Scientist: The target is a bacterial aminotransferase: MNTPAQLALADMLRAEPEHYLALPDFYRQKRDILVNALNESRLEILPCEGTYFLLVDYSEVSTLDDVEFCQWLTQEHGVAAIPLSVFCADPFPHKLIRLCFAKKESTLLAAAERLRQL

The starting design is a 70-residue minibinder: SAFRQLKIGKFINSLDIKFMDKIDLILIVFESRTKEELIEKLKEAIKEKEKTDPKLAEKIKEVLKEAEKN

The predicted pose of the binder on its target:
């Protein structure tokens, strides 16, 4: 619990405290679309009481650095993700990304179809 | 390049704007396949916000300048 990624996540959660502990039902349904797909894949969902994002470890899928993995994911699968390096001090040697579920359902369903295959 | 996207993403993260606005802009960076696509999407975002959220539109103009530099 002493990695830069964990510290950056704690800072981000403090920035949006009023929404951390509860999701409205429509966001929970959107979250479940991604969770169900990730559970069928080699991607690992890490514990994070999220508001609009899932924290995902992709180390079983790829050895690329997180920024390069996000480029690959966009280019080859059309799925947008945010590398955790954006929020953390350099160097960031962890294979961690954020997947946002605050998107249209059609976008989430398309992403889920691609993610299941990883 | 990957370094360009990371640099711009960190710049956006440093702005004094709402968390979800940061996320929306950072997503534009990482979903854009070329520098030209990024610039075009940022210009479109500025246009959308000019009348409804002019303070945010000014911050997006700062992001546009950063994207054009890199």
């Amino acid at each position: 619990m002493n990695t830069p990624a964990q510290l950056a996540l704690a800072d981000m959660l403090r920035a949006e405290p009023e929404h951390y502990l509860a999701l409205p039902d429509f966001y929970r349904q959107k979250r479940d679309i991604l969770v169900n797909a990730l559970n069928e894949s080699r991607l690992e969902i890490l514990p994070c009481e999220g508001t609009y994002f899932l924290l995902v470890d992709y180390s079983e899928v790829s050895t690329l650095d997180d920024v390069e993995f996000c480029q690959w994911l966009t280019q080859e699968h059309g799925v947008a993700a945010i590398p955790l390096s954006v929020f953390c001090a350099d160097p960031f040697p962890h294979k961690l990304i954020r997947l946002c579920f605050a998107k249209k359902e059609s976008t989430l369903l398309a992403a889920a179809e691609r993610l299941r295959q990883l | 390049s990957a370094f360009r996207q990371l640099k711009i993403g960190k710049f956006i993260n440093s702005l004094d704007i709402k968390f979800m606005d940061k996320i929306d802009l950072i997503l534009i960076v990482f979903e854009s396949r070329t520098k030209e696509e990024l610039i075009e999407k940022l210009k479109e975002a500025i246009k959308e916000k000019e009348k409804t959220d002019p303070k945010l539109a000014e911050k997006i103009k700062e992001v546009l300048k950063e994207a054009e530099k890199n």

Where does it sit?

Colleague: Its first two helices cover a hydrophobic patch formed by the target's Ile82, Pro83, Val86 and Phe87, with Val67, Thr74 and Asp90 nearby. Every structure and binding outcome here is a computer prediction, not a measurement.

Scientist: Take M20E, I23V and T34S together. The binder's Met20 rests on the target's Tyr52, Ile23 touches Phe53, Ile82 and Phe87, and Thr34 has no lasting contact. Is predicted binding better, worse or the same?

Colleague: Better, so this becomes the incumbent, the design to beat. Glu20 still meets Tyr52, Val23 only grazes Ile82 and Arg98, and Ser34 stays free. These contacts don't explain the gain, and no single mutation can take credit.

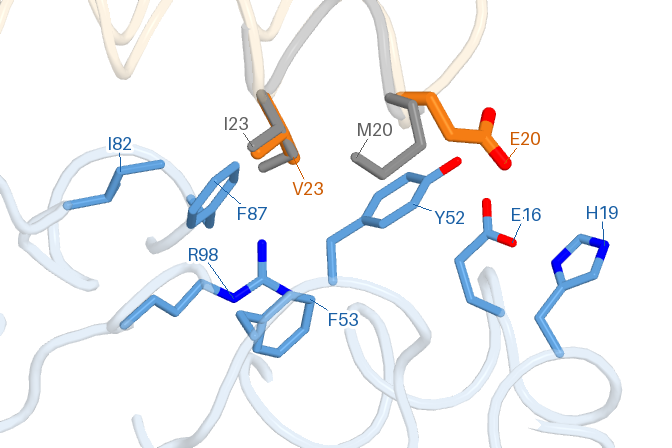
I23V and M20E near the target's Tyr52, Phe53 and Ile82, with old side chains gray, new ones orange and target residues blue. These views use one predicted model apiece and draw its polar contacts as dashes; the text goes by what most predictions agree on, which may be fewer bonds.

Scientist: Ile26, in the binder's second helix, lies against the target's Ile82, Val86 and Phe87. Is predicted binding better after I26R?

Colleague: No, far worse, and the model cannot place the binder reliably. Burying a charge among those hydrophobic side chains is probably too costly.

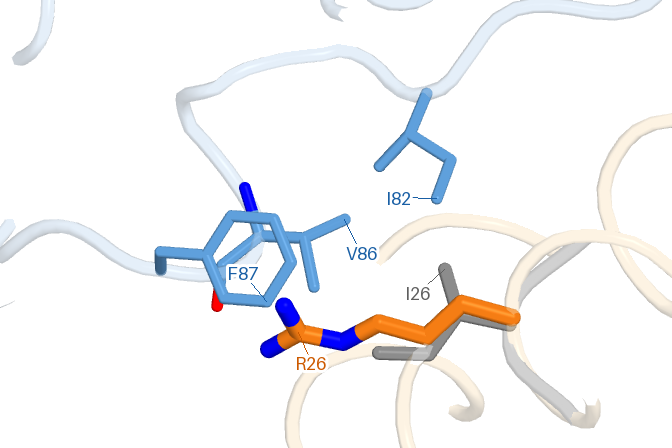
I26R beside the target's Ile82, Val86 and Phe87.

Scientist: The binder's Phe30 covers the target's Pro83 and Val86, and its backbone hydrogen-bonds to Thr74. Should I expect F30V to leave binding intact?

Colleague: Expect a large change for the worse, with no dependable binding arrangement. Valine likely cannot fill the space the ring occupies.

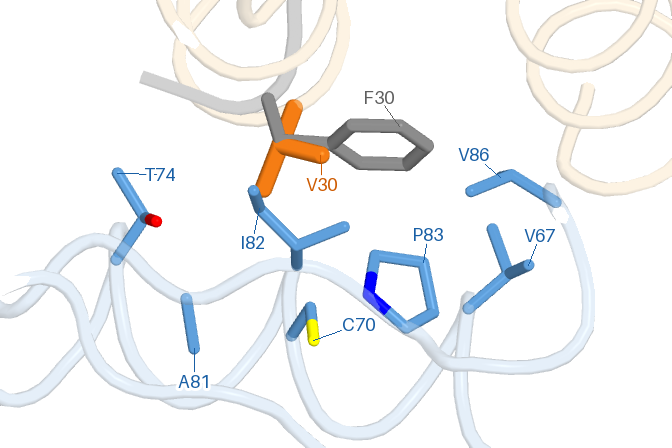
F30V with the target's Thr74, Pro83 and Val86.

Scientist: Compare F30Y, at the same spot, with the incumbent. Which is predicted to bind more tightly?

Colleague: The incumbent, by a wide margin. Tyr30 keeps the same contacts, so they don't explain it. Perhaps the space suits phenylalanine so closely that an added hydroxyl is unwelcome.

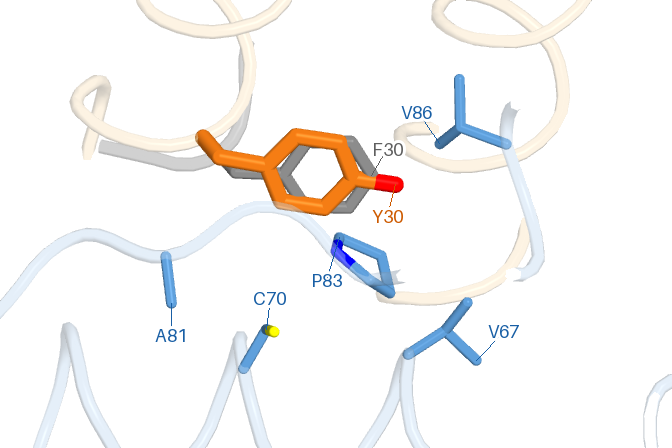
F30Y with the target's Cys70, Pro83 and Val86.

Scientist: Now combine E20K, F30V and R33K. Besides Phe30's contacts, Glu20 touches the target's Tyr52, while the binder's loop residue Arg33 bonds to the Thr74 backbone and leans on Gln75. Which way does predicted binding move?

Colleague: Steeply downward, with no reliable placement. F30V does that alone, so we learn little about either lysine.

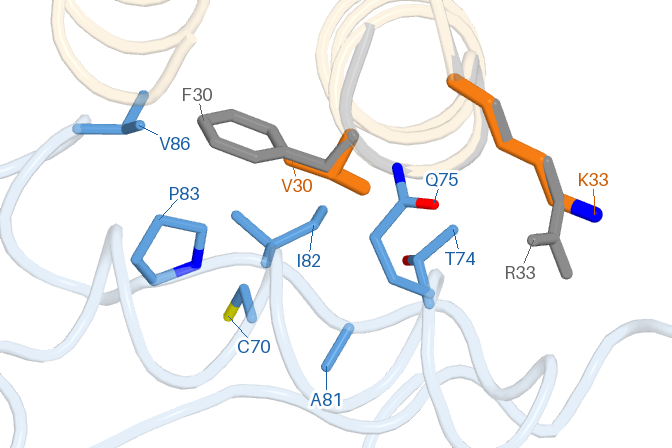
F30V and R33K near the target's Thr74, Gln75 and Pro83.

Scientist: What about G9W, N13M and I26L? In the binder's first helix, Gly9 skims the target's Val86 and Asn13 touches Phe87; Ile26 sits on the hydrophobic patch. Better, worse or the same?

Colleague: Much worse, the model predicts. Trp9 meets Val86, Met13 keeps Phe87, and Leu26 loses Val86. The binder's Phe19 gains Phe87, but Ala2 and Leu6 leave Val67, and Leu6 leaves Ser85. Tryptophan may wedge the first helix away, though the mutations can't be separated.

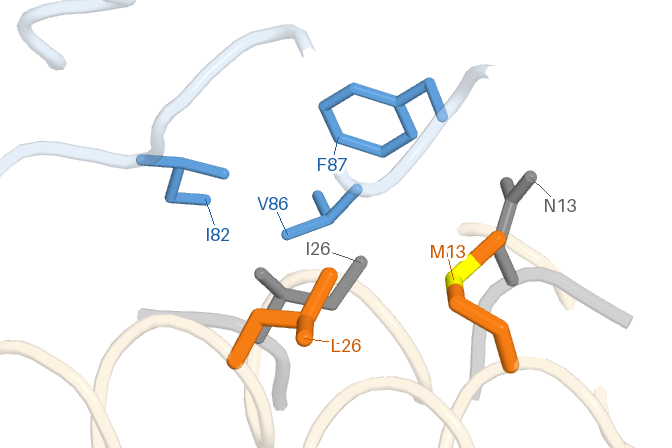
I26L and N13M beside the target's Ile82, Val86 and Phe87.

Scientist: Consider A2F, K10L and E50S. The binder's Ala2 touches Val67, and Glu50 has no regular partner. Lys10 lies on the target's Val86, hydrogen-bonds to the Cys88 backbone and forms a salt bridge with Asp90. Does predicted binding improve?

Colleague: No, it falls sharply, and the binder's position becomes uncertain. Leucine can make neither of lysine's polar bonds, a plausible cause, but the other mutations may contribute.

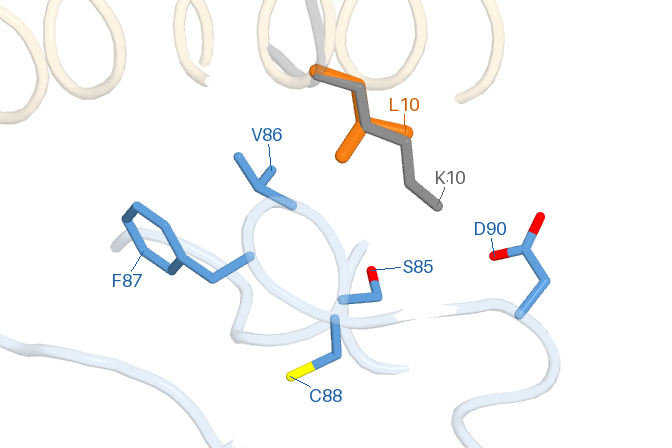
K10L with the target's Val86, Cys88 and Asp90.

Scientist: Would E20S, F30L and E31D leave binding intact? They replace Glu20 on the target's Tyr52, Phe30 on Pro83 and Val86, and Glu31, which brushes Thr74 and Ala80.

Colleague: They are predicted to weaken it greatly, leaving no trustworthy arrangement. Given the other mutations at position 30, I suspect the lost phenylalanine, although F30L isn't isolated.

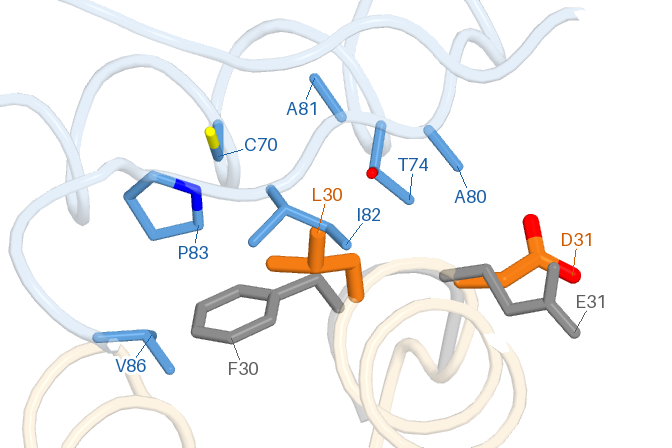
F30L and E31D near the target's Thr74, Ala80 and Pro83.

Scientist: Phe19, in the binder's second helix, contacts the target's Glu16, Phe53 and Arg98. Which should bind more tightly, F19M or the incumbent?

Colleague: Neither; they look about equal in the model, and the incumbent stays. Met19 holds no persistent contact, while the binder's Val23 picks up Phe53. The ring seems dispensable.

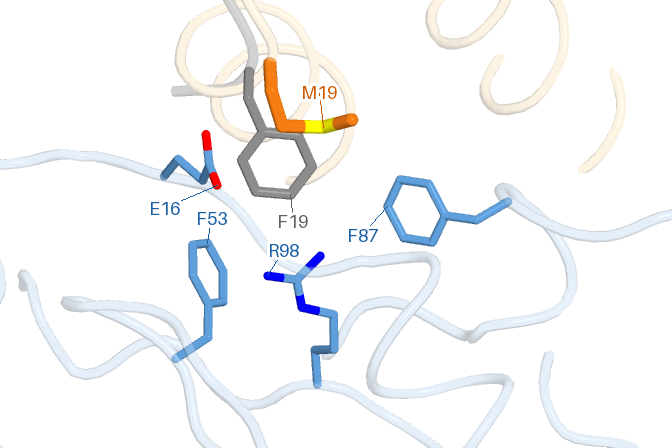
F19M with the target's Glu16, Phe53 and Arg98.

Scientist: For G9L alone, where glycine only just reaches the target's Val86, which way does predicted binding go?

Colleague: Far down. Leu9 presses on Val67 and Val86, and the binder shifts. Despite new contacts elsewhere, Lys10 loses its salt bridge to Asp90, and Ile26 loses Val86 and Phe87. As the tryptophan design hints, there is probably little room here.

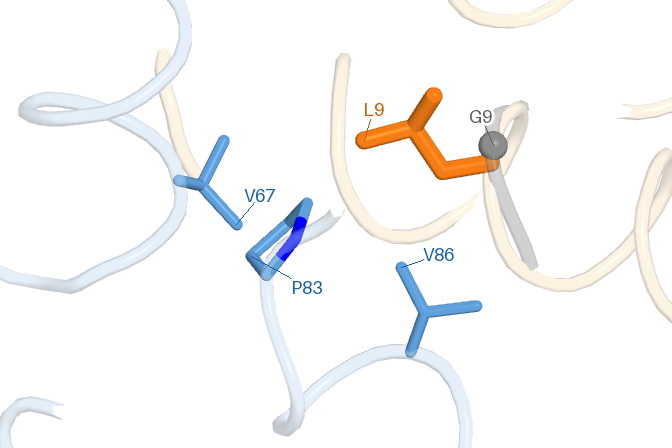
G9L beside the target's Val67, Pro83 and Val86.

Scientist: The binder's Glu31 lightly touches the target's Thr74 and Ala80. Is E31L better, worse or the same?

Colleague: Considerably worse, by prediction. Leu31 settles against both, but the binder moves. Lys10 gains a bond to the Ser85 backbone and Val23 reaches Phe53, while Arg33 loses its bond to Thr74. Closer packing here may pull the binder out of register.

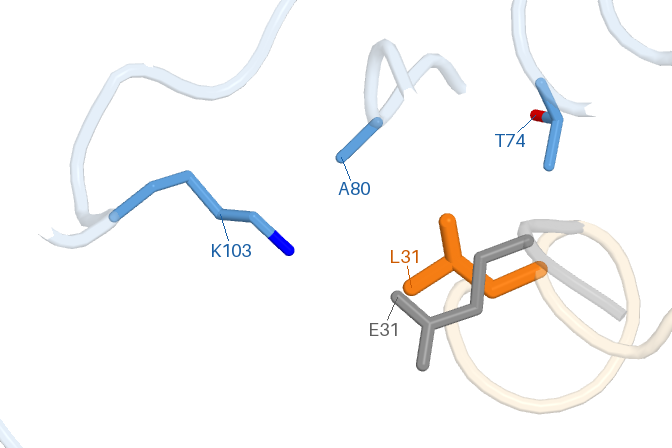
E31L near the target's Thr74, Ala80 and Lys103.

Scientist: Leu27, in the binder's second helix, rests on the target's Ile82 and Cys100. Is predicted binding better after L27I?

Colleague: No, it's worse. Ile27 has the same partners, so the contacts leave this unexplained. Branching next to the backbone may fit this helical position poorly.

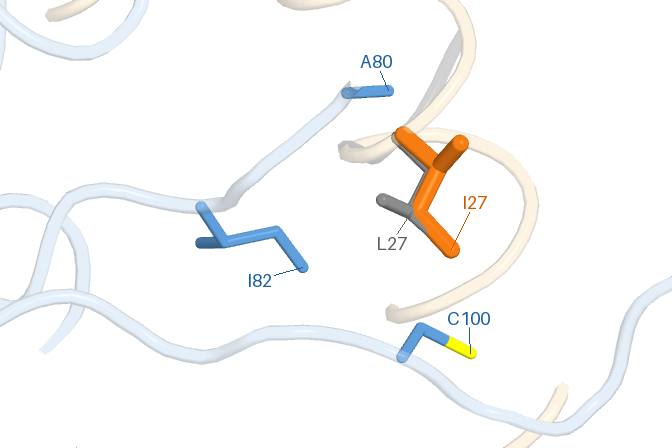
L27I with the target's Ala80, Ile82 and Cys100.

Scientist: Ala2, on the binder's opening loop, touches the target's Val67. Should I expect A2T to change binding?

Colleague: Expect it to stay roughly intact, so the incumbent stands. Thr2 has no stable partner, suggesting that alanine's contact adds little.

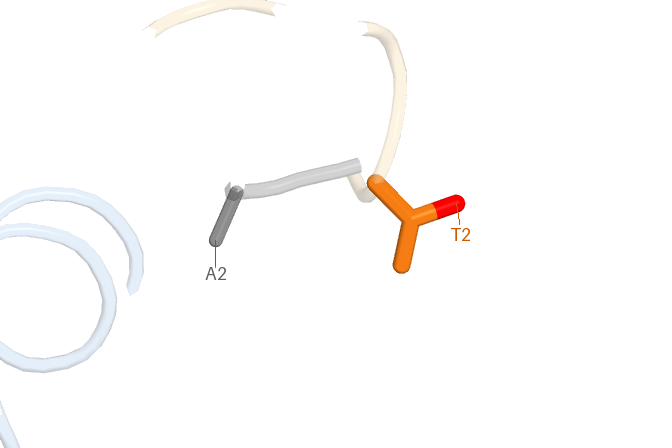
A2T in the binder, with no target residue close enough to show.

Scientist: Compare E20D with the incumbent, whose Glu20 lies on the target's Tyr52. Which does the model favor?

Colleague: Neither, so we keep Glu20. The shorter Asp20 lets go of Tyr52, while the binder's Phe19 gains Phe87 and Val23 gains Phe53. Either Tyr52 matters little or those contacts compensate.

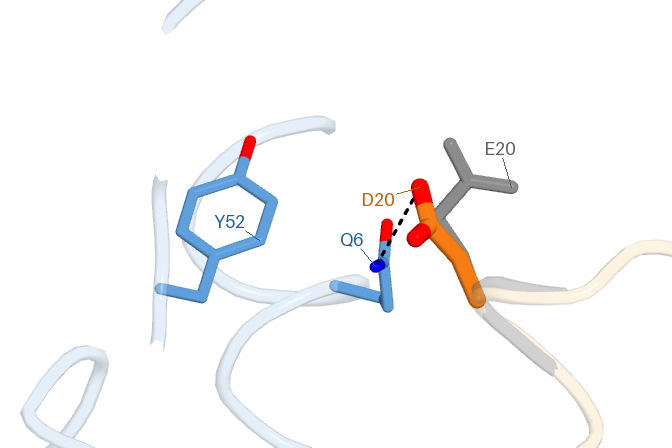
E20D near the target's Gln6 and Tyr52.

Scientist: Leu6, in the binder's first helix, contacts the target's Val67, Ser85 and Val86. Which direction does predicted binding take with L6D?

Colleague: Upward, making this the incumbent. Asp6 keeps only Val67, which Ala2 releases. Elsewhere, the binder's Phe19 reaches Phe87 and Arg33 gains hydrogen bonds with the Gln75 backbone. A smaller side chain may let the binder seat better; nothing shows that the charge itself helps.

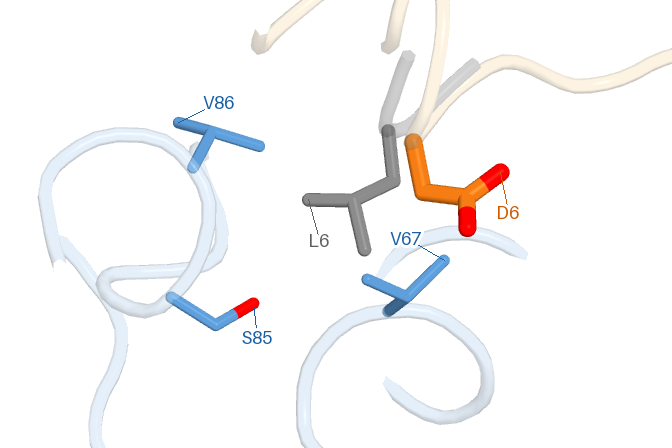
L6D beside the target's Val67, Ser85 and Val86.

Scientist: With Asp6 in place, take L27Q, replacing the leucine on the target's Ile82 and Cys100. Better, worse or the same?

Colleague: Predicted to be better, and it is carried forward. Gln27 lightly touches Ala80, Ile82, Cys100 and Lys103, and the binder's Val23 now rests on Arg98. Like leucine, and unlike isoleucine, glutamine has no branch beside the backbone, and its polar tip may suit the edge near Lys103.

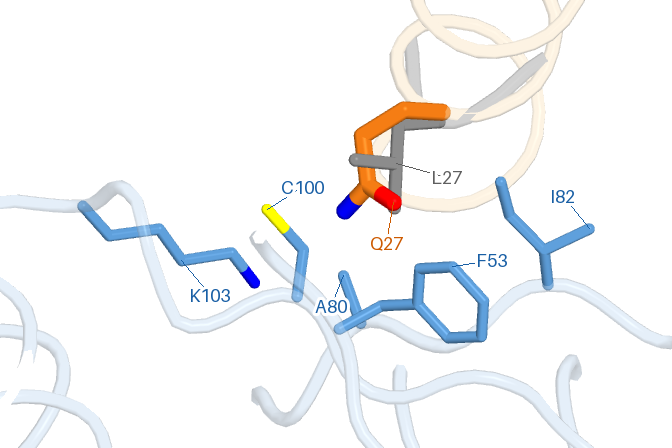
L27Q with the target's Ala80, Ile82, Cys100 and Lys103.

Scientist: Which design is best overall?

Colleague: That one, combining L6D, M20E, I23V, L27Q and T34S. It has a confidently modelled interface and is predicted to bind far better than the start: SAFRQDKIGKFINSLDIKFEDKVDLIQIVFESRSKEELIEKLKEAIKEKEKTDPKLAEKIKEVLKEAEKN

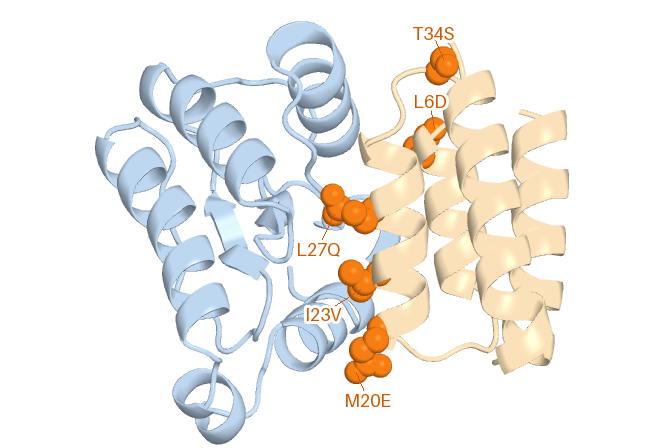
The whole final complex, target pale blue and binder pale orange, with changed side chains as orange spheres.

Scientist: So what does this target want from a binder?

Colleague: The predictions favor a closely fitted hydrophobic core: the binder's Ile26 on the target's Ile82, Val86 and Phe87, and Phe30 on Pro83 and Val86. Polar anchors flank it, with Lys10 reaching Cys88 and Asp90, Asn13 the Val86 backbone, and Arg33 the backbone of Thr74 and Gln75, though none of these three is mutated alone.

They also favor glycine at binder position 9 and polar side chains at 6, 27 and 31, while 2, 19 and 20 tolerate some change. They argue against arginine at 26, replacing Phe30 even with tyrosine, bulk at 9, isoleucine at 27 and leucine at 31. In these models, preserving the core's fit counts for more than adding hydrophobic contact around it.